Q: What surface does the binder cover on this target, a PX domain-containing protein from Rhabditida?

Target sequence: MFSAIDKCILQVYLIKVCIDAYTWTVERRYREFEAFDLKRFEDRKKSFLPPKKLVGNMDPEFLNERRIELEKYIRAVVELDLWLQKKRKRYSLPMLIARFLDFHEYVS

Starting binder, a nanobody: QVQLQESGGGLVQPGGSLRLSCAASGTSFSYNILGWYRQAPGKERELVASISSDDDKGYAESVEGRFTISRDNVKNTLYLQMNSLKPEDTAMYYCRDFINNSWGQGTQVTVSS

Backbone model:
Amino acid sequence: MFSAIDKCILQVYLIKVCIDAYTWTVERRYREFEAFDLKRFEDRKKSFLPPKKLVGNMDPEFLNERRIELEKYIRAVVELDLWLQKKRKRYSLPMLIARFLDFHEYVS
Amino acid sequence: QVQLQESGGGLVQPGGSLRLSCAASGTSFSYNILGWYRQAPGKERELVASISSDDDKGYAESVEGRFTISRDNVKNTLYLQMNSLKPEDTAMYYCRDFINNSWGQGTQVTVSS
């Protein structure tokens, strides 16, 4: 279903999305993860989004570590929310996730 | 490095109650997505209860109203209160840290008349 964050180039993360027979990529900056997190979780103090780093944020080792952490973040959130939709008998991708992954541009 | 340890399983009669615990090291439960899964012999492992970082909780239809998930951030421990137990609740129960995709070793719950 959902794949992995593939690369980080100039603070842009490439997310490979795999849903059924459809595969596409989206580009997301860290601030877009922040916007998603704020809308998904009402209390930012209880968020597990990897924190912003103001100094050294262009270091290749940091960028790779953040890529791994963001992948863990989005995989966990997507997995939980899809399970919640099934139990609530809402058989569609949650709108917030669908917008973050550009789902409606690639799946009619 | 992440270690999860379940406890509190056992043999109980139908209608009885058990409280499962999952203690963690190497990870924080305070801002994690956590869940309890179960696996009966010959069946796939299934998620039965979840709790998100903001304490939003979800339950499988088969256990809703009977099971309650909670956590203690001071003790870094996840709980599952299981009431009105039925024979079909018999399974190995596992806790999971969704962020690190880490699993405990499991604790057996057997509901037998």

A: It covers the target's loop from F41 to F48 and a neighbouring helical face, where A76, V77, L80 and W83 lie among charged residues such as K72, E79 and K87. Numbering is sequential along each chain, without an antibody scheme. Every structure and binding verdict here comes from computation, not experiment.

Q: The first trial makes the binder changes G58V and R96Y. G58 in CDR2 grazes the target's W83 and L84, while R96 in CDR3 forms a salt bridge with its E79. Would the model rate binding worse or better?

A: Far worse, with no reliable predicted pose. Tyrosine cannot replace that charge pairing, a plausible cause, though valine may contribute. The starting design remains the current lead.

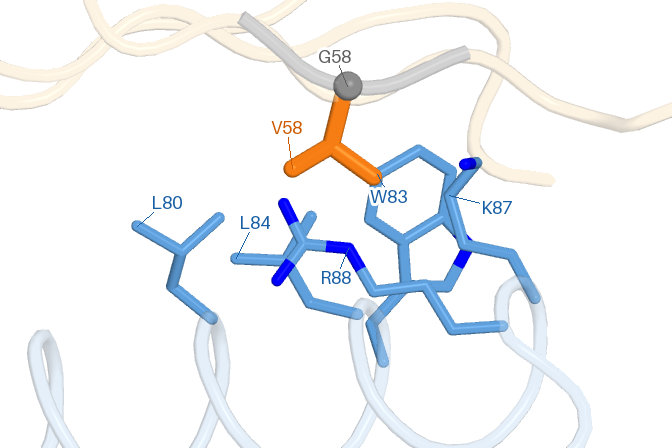
G58V, laid onto the earlier pose near target W83, L84 and K87, with the old side chain gray, the new one orange and target residues blue. Each close-up shows one of several predicted models, with close polar atoms joined by dashes; some don't hold up in repeat predictions, and the text doesn't count them.

Q: Take N32S and S52T. N32 in CDR1 has no stable contact, and S52 in CDR2 brushes the target's F41 and L80. Is this variant predicted to bind more tightly?

A: No, far less tightly. The model cannot place it with confidence, and such light original contacts don't explain why. Both changes are dropped.

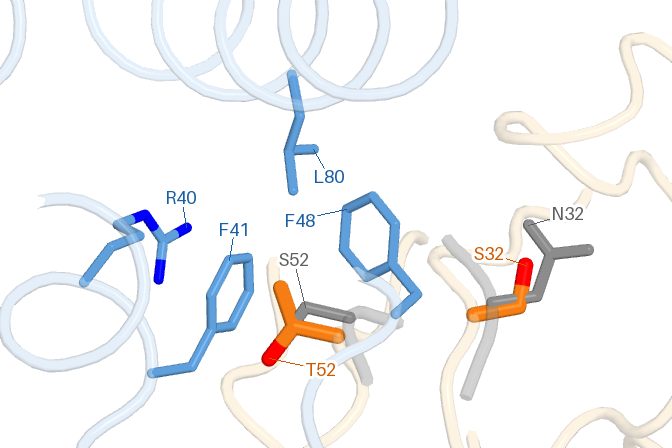
S52T and N32S, with target R40, F41, F48 and L80.

Q: G58A comes with Y59F, at a CDR2 tyrosine lightly touching the target's W83 and K87. Explain whether predicted affinity is gained or lost.

A: Much is lost, and no dependable pose emerges. Alanine restricts the backbone and phenylalanine removes a hydroxyl; either might matter. The current lead stands.

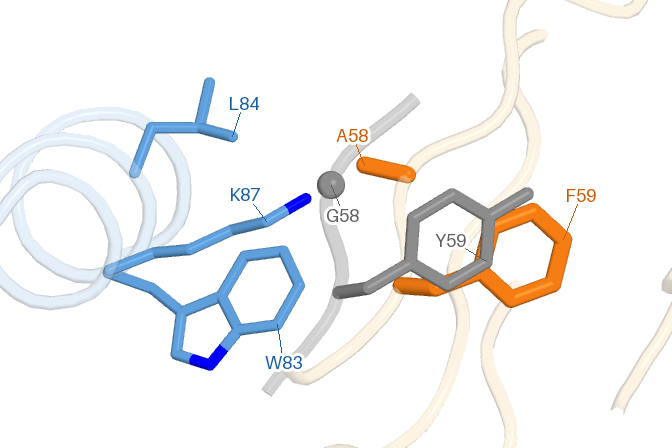
G58A and Y59F, with target W83, L84 and K87.

Q: D55 in CDR2 skims the target's K46, and F98 in CDR3 rests against its E79. Good or bad for modelled binding: D55S with F98L?

A: Good, and this becomes the current lead. S55 hydrogen-bonds to the target's D43, which an aspartate would probably repel. L98 only grazes the target's A76 and L80, while the binder's Y37 gains a hydrogen bond to E79. Either change could be responsible.

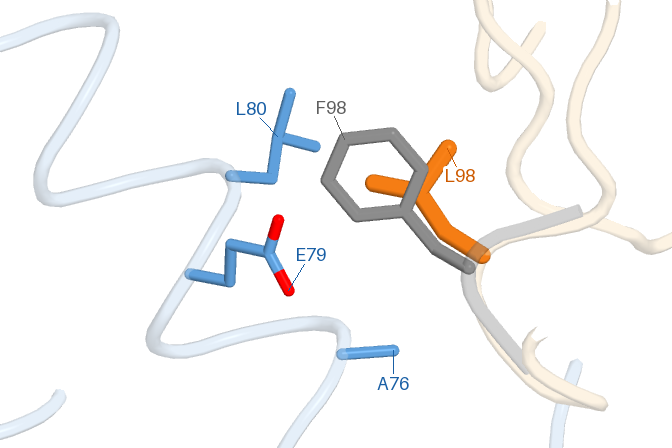
F98L, with target A76, E79 and L80.

Q: In CDR2, D54 has no lasting contact and D56 forms a salt bridge with the target's R40. Is predicted binding gained or reduced with D54P and D56E?

A: Gained, so both are carried forward. E56 keeps the bridge, P54 sits against the target's D43, and the binder's S55 adds a backbone hydrogen bond to D43. Proline may steady the loop while removing another negative charge nearby, though its effect isn't isolated.

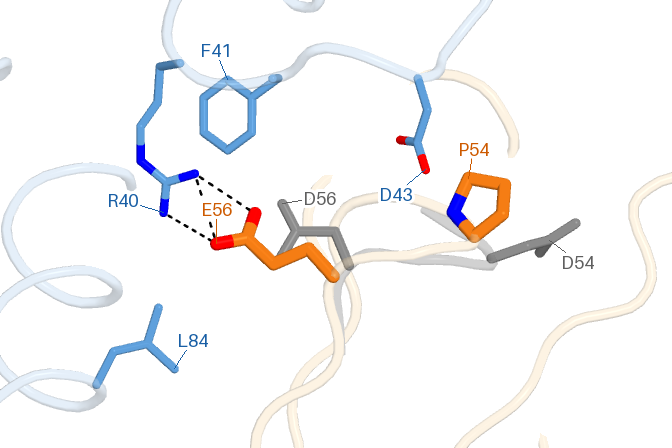
D56E and D54P, with target R40, F41 and D43.

Q: N32 now brushes the target's F48, and E56 pairs with its R40. What happens to computed binding if we go with N32L and E56M?

A: It is roughly unchanged, and the current lead stays. L32 still just brushes F48, while M56 lies along the target's R40, F41 and E42. That packing may make up for the missing salt bridge.

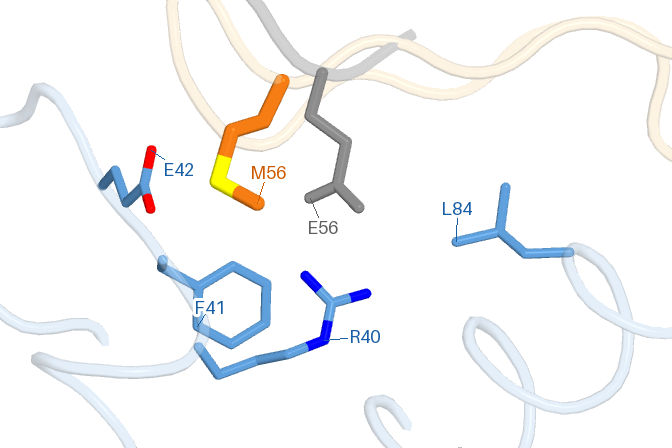
E56M, with target R40, F41 and E42.

Q: S52 now packs against the target's F41, while G58 still skims W83 and L84. Hypothetically, would S52T with G58H make predicted binding worse or better?

A: Neither, so they aren't kept. T52 holds F41, and H58 leans on W83 and L84 without evident benefit. S52T also appeared in the second trial, so its effect may depend on the surrounding sequence, or N32S caused that loss.

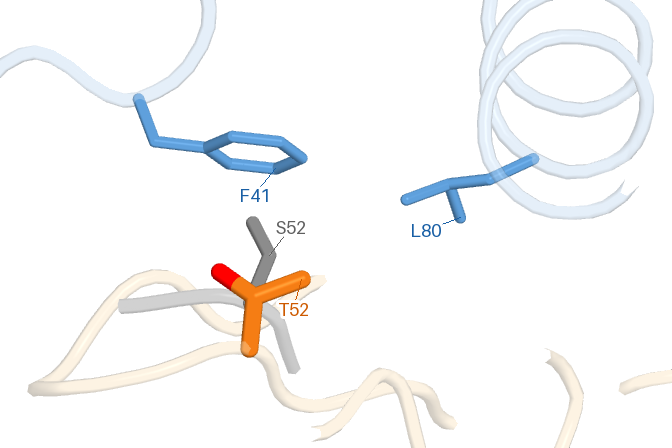
S52T, with target F41 and L80.

Q: Consider S52D and S53Y in CDR2, where S52 contacts the target's F41 and S53 hydrogen-bonds to its D43. Does the model favor tighter binding than the current lead's?

A: No, weaker, and the pose shifts. D52 forms salt bridges with the target's R40 and R44, and Y53 reaches its F48, but the binder's I33 loses both F41 and F48. The new charge pairs apparently don't repay that lost hydrophobic packing. The pair is discarded.

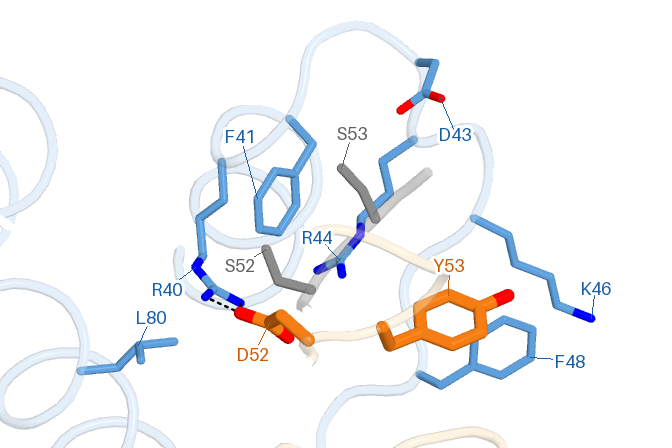
S52D and S53Y, with target R40, F41, R44 and F48.

Q: S55 hydrogen-bonds to the target's D43, and G58 lies lightly against its W83 and L84. Does modelled affinity rise or fall with S55N and G58K?

A: It falls sharply, leaving no trustworthy pose, and the current lead holds. Asparagine may upset the bonding to D43, or lysine may be unwelcome near the target's K87.

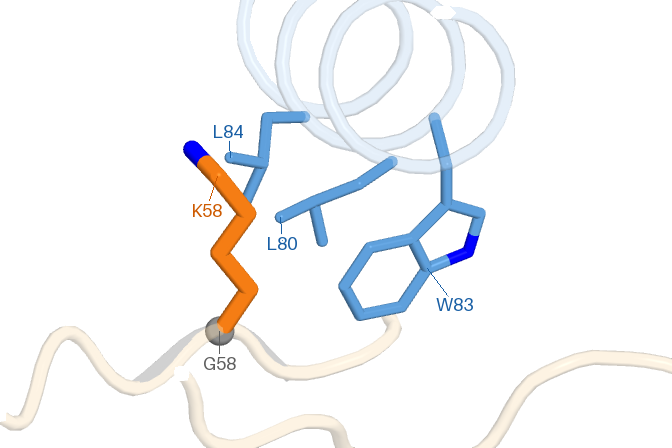
G58K, laid onto the earlier pose near target L80, W83 and L84.

Q: I33 in CDR1 presses on the target's F41, F48 and L80, and I99 in CDR3 on its F48, K72 and Y73. Are I33Y and I99L predicted to be good or bad for binding?

A: Very bad, with no convincing pose, so both isoleucines stay. This hydrophobic patch probably demands a close fit, which tyrosine's bulk or leucine's different branching could spoil.

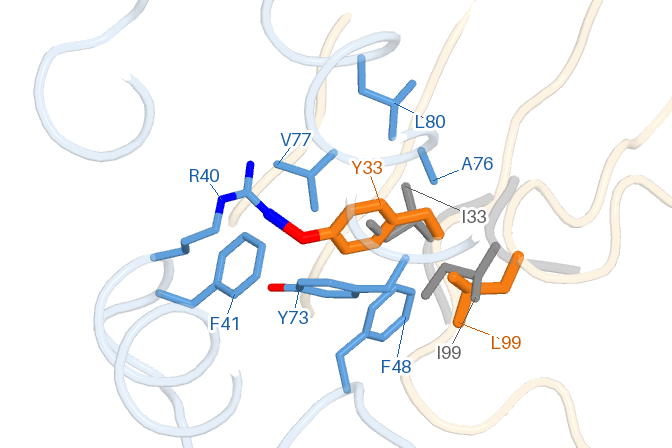
I33Y and I99L, with target F41, F48, Y73 and L80.

Q: P54 rests on the target's D43, and G58 grazes its W83 and L84. Is computed binding gained or reduced with P54G and G58H?

A: Reduced, so the current lead stays. H58 packs against the target's L80, W83 and L84, but G54 merely skims its K45, K46 and S47, and the binder's I33 loses F41. Since G58H was tolerated alongside S52T, a loop loosened by glycine is the likelier cause.

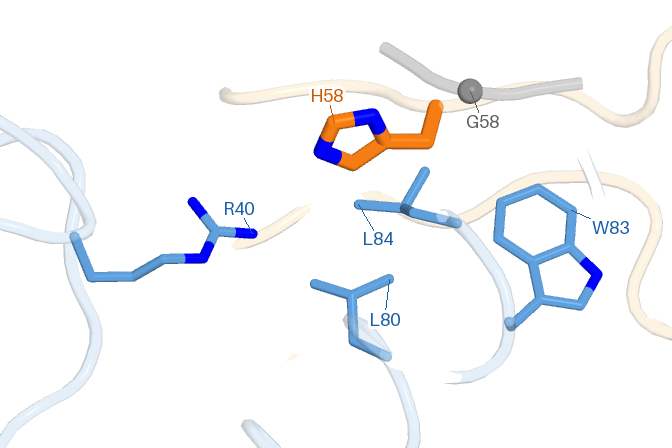
G58H, with target L80, W83 and L84.

Q: S52 sits against the target's F41, and S55 bonds to its D43. What does the model expect for binding with S52V and S55R?

A: Little difference, and neither is adopted. V52 covers the target's F41 and F48, while R55 packs against D43 without serine's hydrogen bonds. Extra hydrophobic contact, or a positive charge beside D43, may compensate.

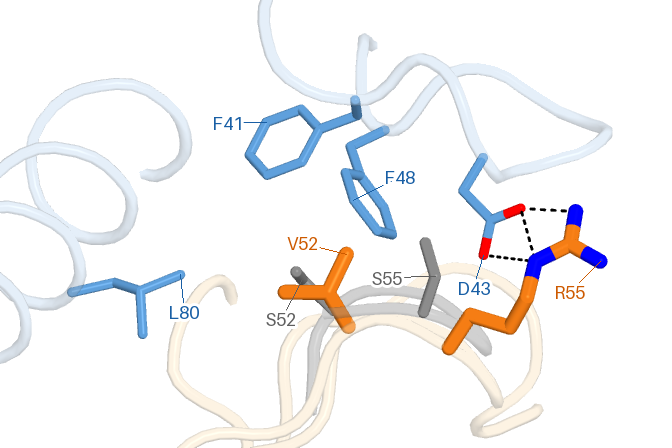
S52V and S55R, with target F41, D43 and F48.

Q: N32 has only a glancing contact with the target's F48, as G58 does with W83 and L84. Would N32S with G58D make predicted binding worse or better?

A: Better, and this becomes the current lead. S32 still grazes F48, while D58 packs against W83 and L84. The binder's S53 gains a hydrogen bond to the target's E42 backbone, though its E64 loses a salt bridge to K87. Aspartate might suit the nearby positive K87, but the contacts don't settle the cause or which change matters.

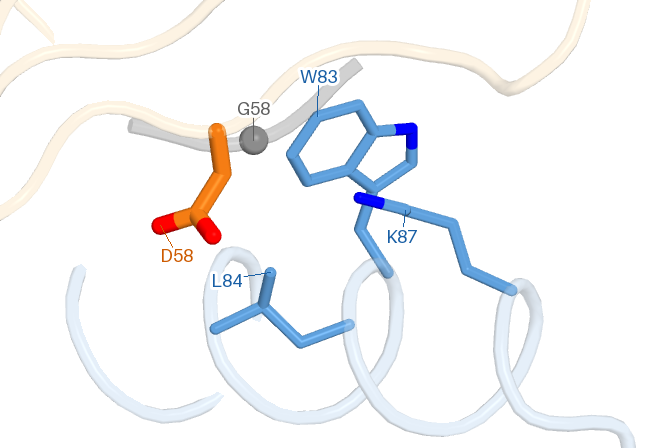
G58D, with target W83, L84 and K87.

Q: F29 in CDR1 makes no consistent contact, whereas S55 both bonds to and packs against the target's D43. With F29L and S55G, is binding expected to be tighter?

A: No, far weaker, so both are dropped. Neither new residue holds the target, and the binder's S53 and P54 let go of its E42 and D43. Losing serine probably unsettles this stretch, although F29L could affect CDR1's shape.

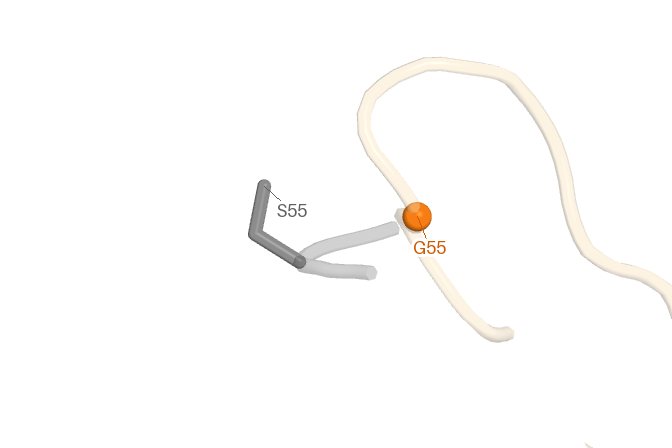
S55G, with the old binder laid onto the new pose and no target residue close enough to draw.

Q: S55 grips the target's D43, and N100 in CDR3 brushes its E69. Explain whether S55D with N100D gains or loses predicted affinity.

A: It loses affinity, and the current lead stands. D100 only skims the target's K72, D55 has no stable contact, and the neighbouring holds on E42 and D43 vanish. Repulsion from those acidic residues is a likely reason, consistent with the earlier gain when the binder's D55 was replaced.

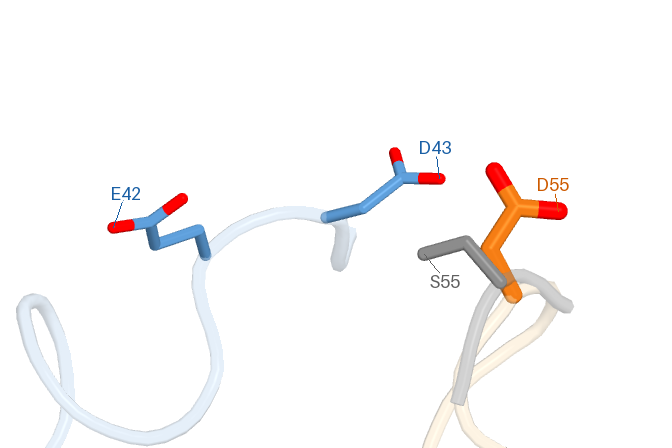
S55D, with target E42 and D43.

Q: E56 forms a salt bridge with the target's R40, and D58 rests on its W83 and L84. Good or bad for computed binding: E56Q with D58I?

A: Neither, so they are left out. Q56 hydrogen-bonds to the target's backbone at R40 and E42, and I58 extends its packing to L80, while the binder's Y37 loses its bond to E79. Gains and losses seem to balance, suggesting neither negative charge is essential.

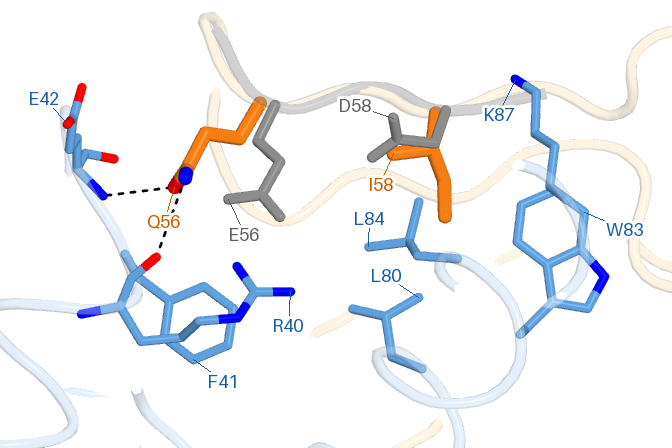
D58I and E56Q, with target R40, E42, L80, W83 and L84.

Q: Which design is best overall?

A: The one carrying N32S, D54P, D55S, D56E, G58D and F98L. It is predicted to bind far better than the start, with a confidently modelled interface.

Final sequence: QVQLQESGGGLVQPGGSLRLSCAASGTSFSYSILGWYRQAPGKERELVASISSPSEKDYAESVEGRFTISRDNVKNTLYLQMNSLKPEDTAMYYCRDLINNSWGQGTQVTVSS

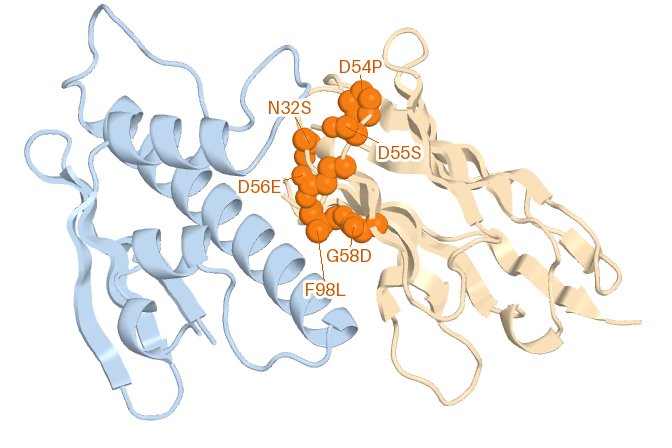
The whole final complex, with the target pale blue, the binder pale orange and side chains that differ from the start as orange spheres.

Q: What does this target want from a binder?

A: The predictions favor isoleucines at binder positions 33 and 99, covering the target's hydrophobic patch around F41, F48, Y73 and L80. The target's E79 is met by the binder's R96 and Y37, and its W83 by framework L47. Along the target's E42 and D43, the favored CDR2 run is S53, P54 and S55, combining a stiff turn with small hydrogen-bonding side chains, although arginine at 55 is tolerated alongside V52.

Other binder positions look more flexible. Position 52 can take serine, threonine or valine against the target's F41, and 56 takes glutamate, glutamine or methionine beside its R40. Position 58 accepts aspartate or isoleucine against W83 and L84, though variants with valine, alanine or lysine there fare very poorly.

The predictions argue against glycine at 54 or 55, aspartate at 55, losing R96, and reshaping the isoleucine pair or trading its packing for salt bridges. Every change comes paired with another, so these single-position preferences remain inferences.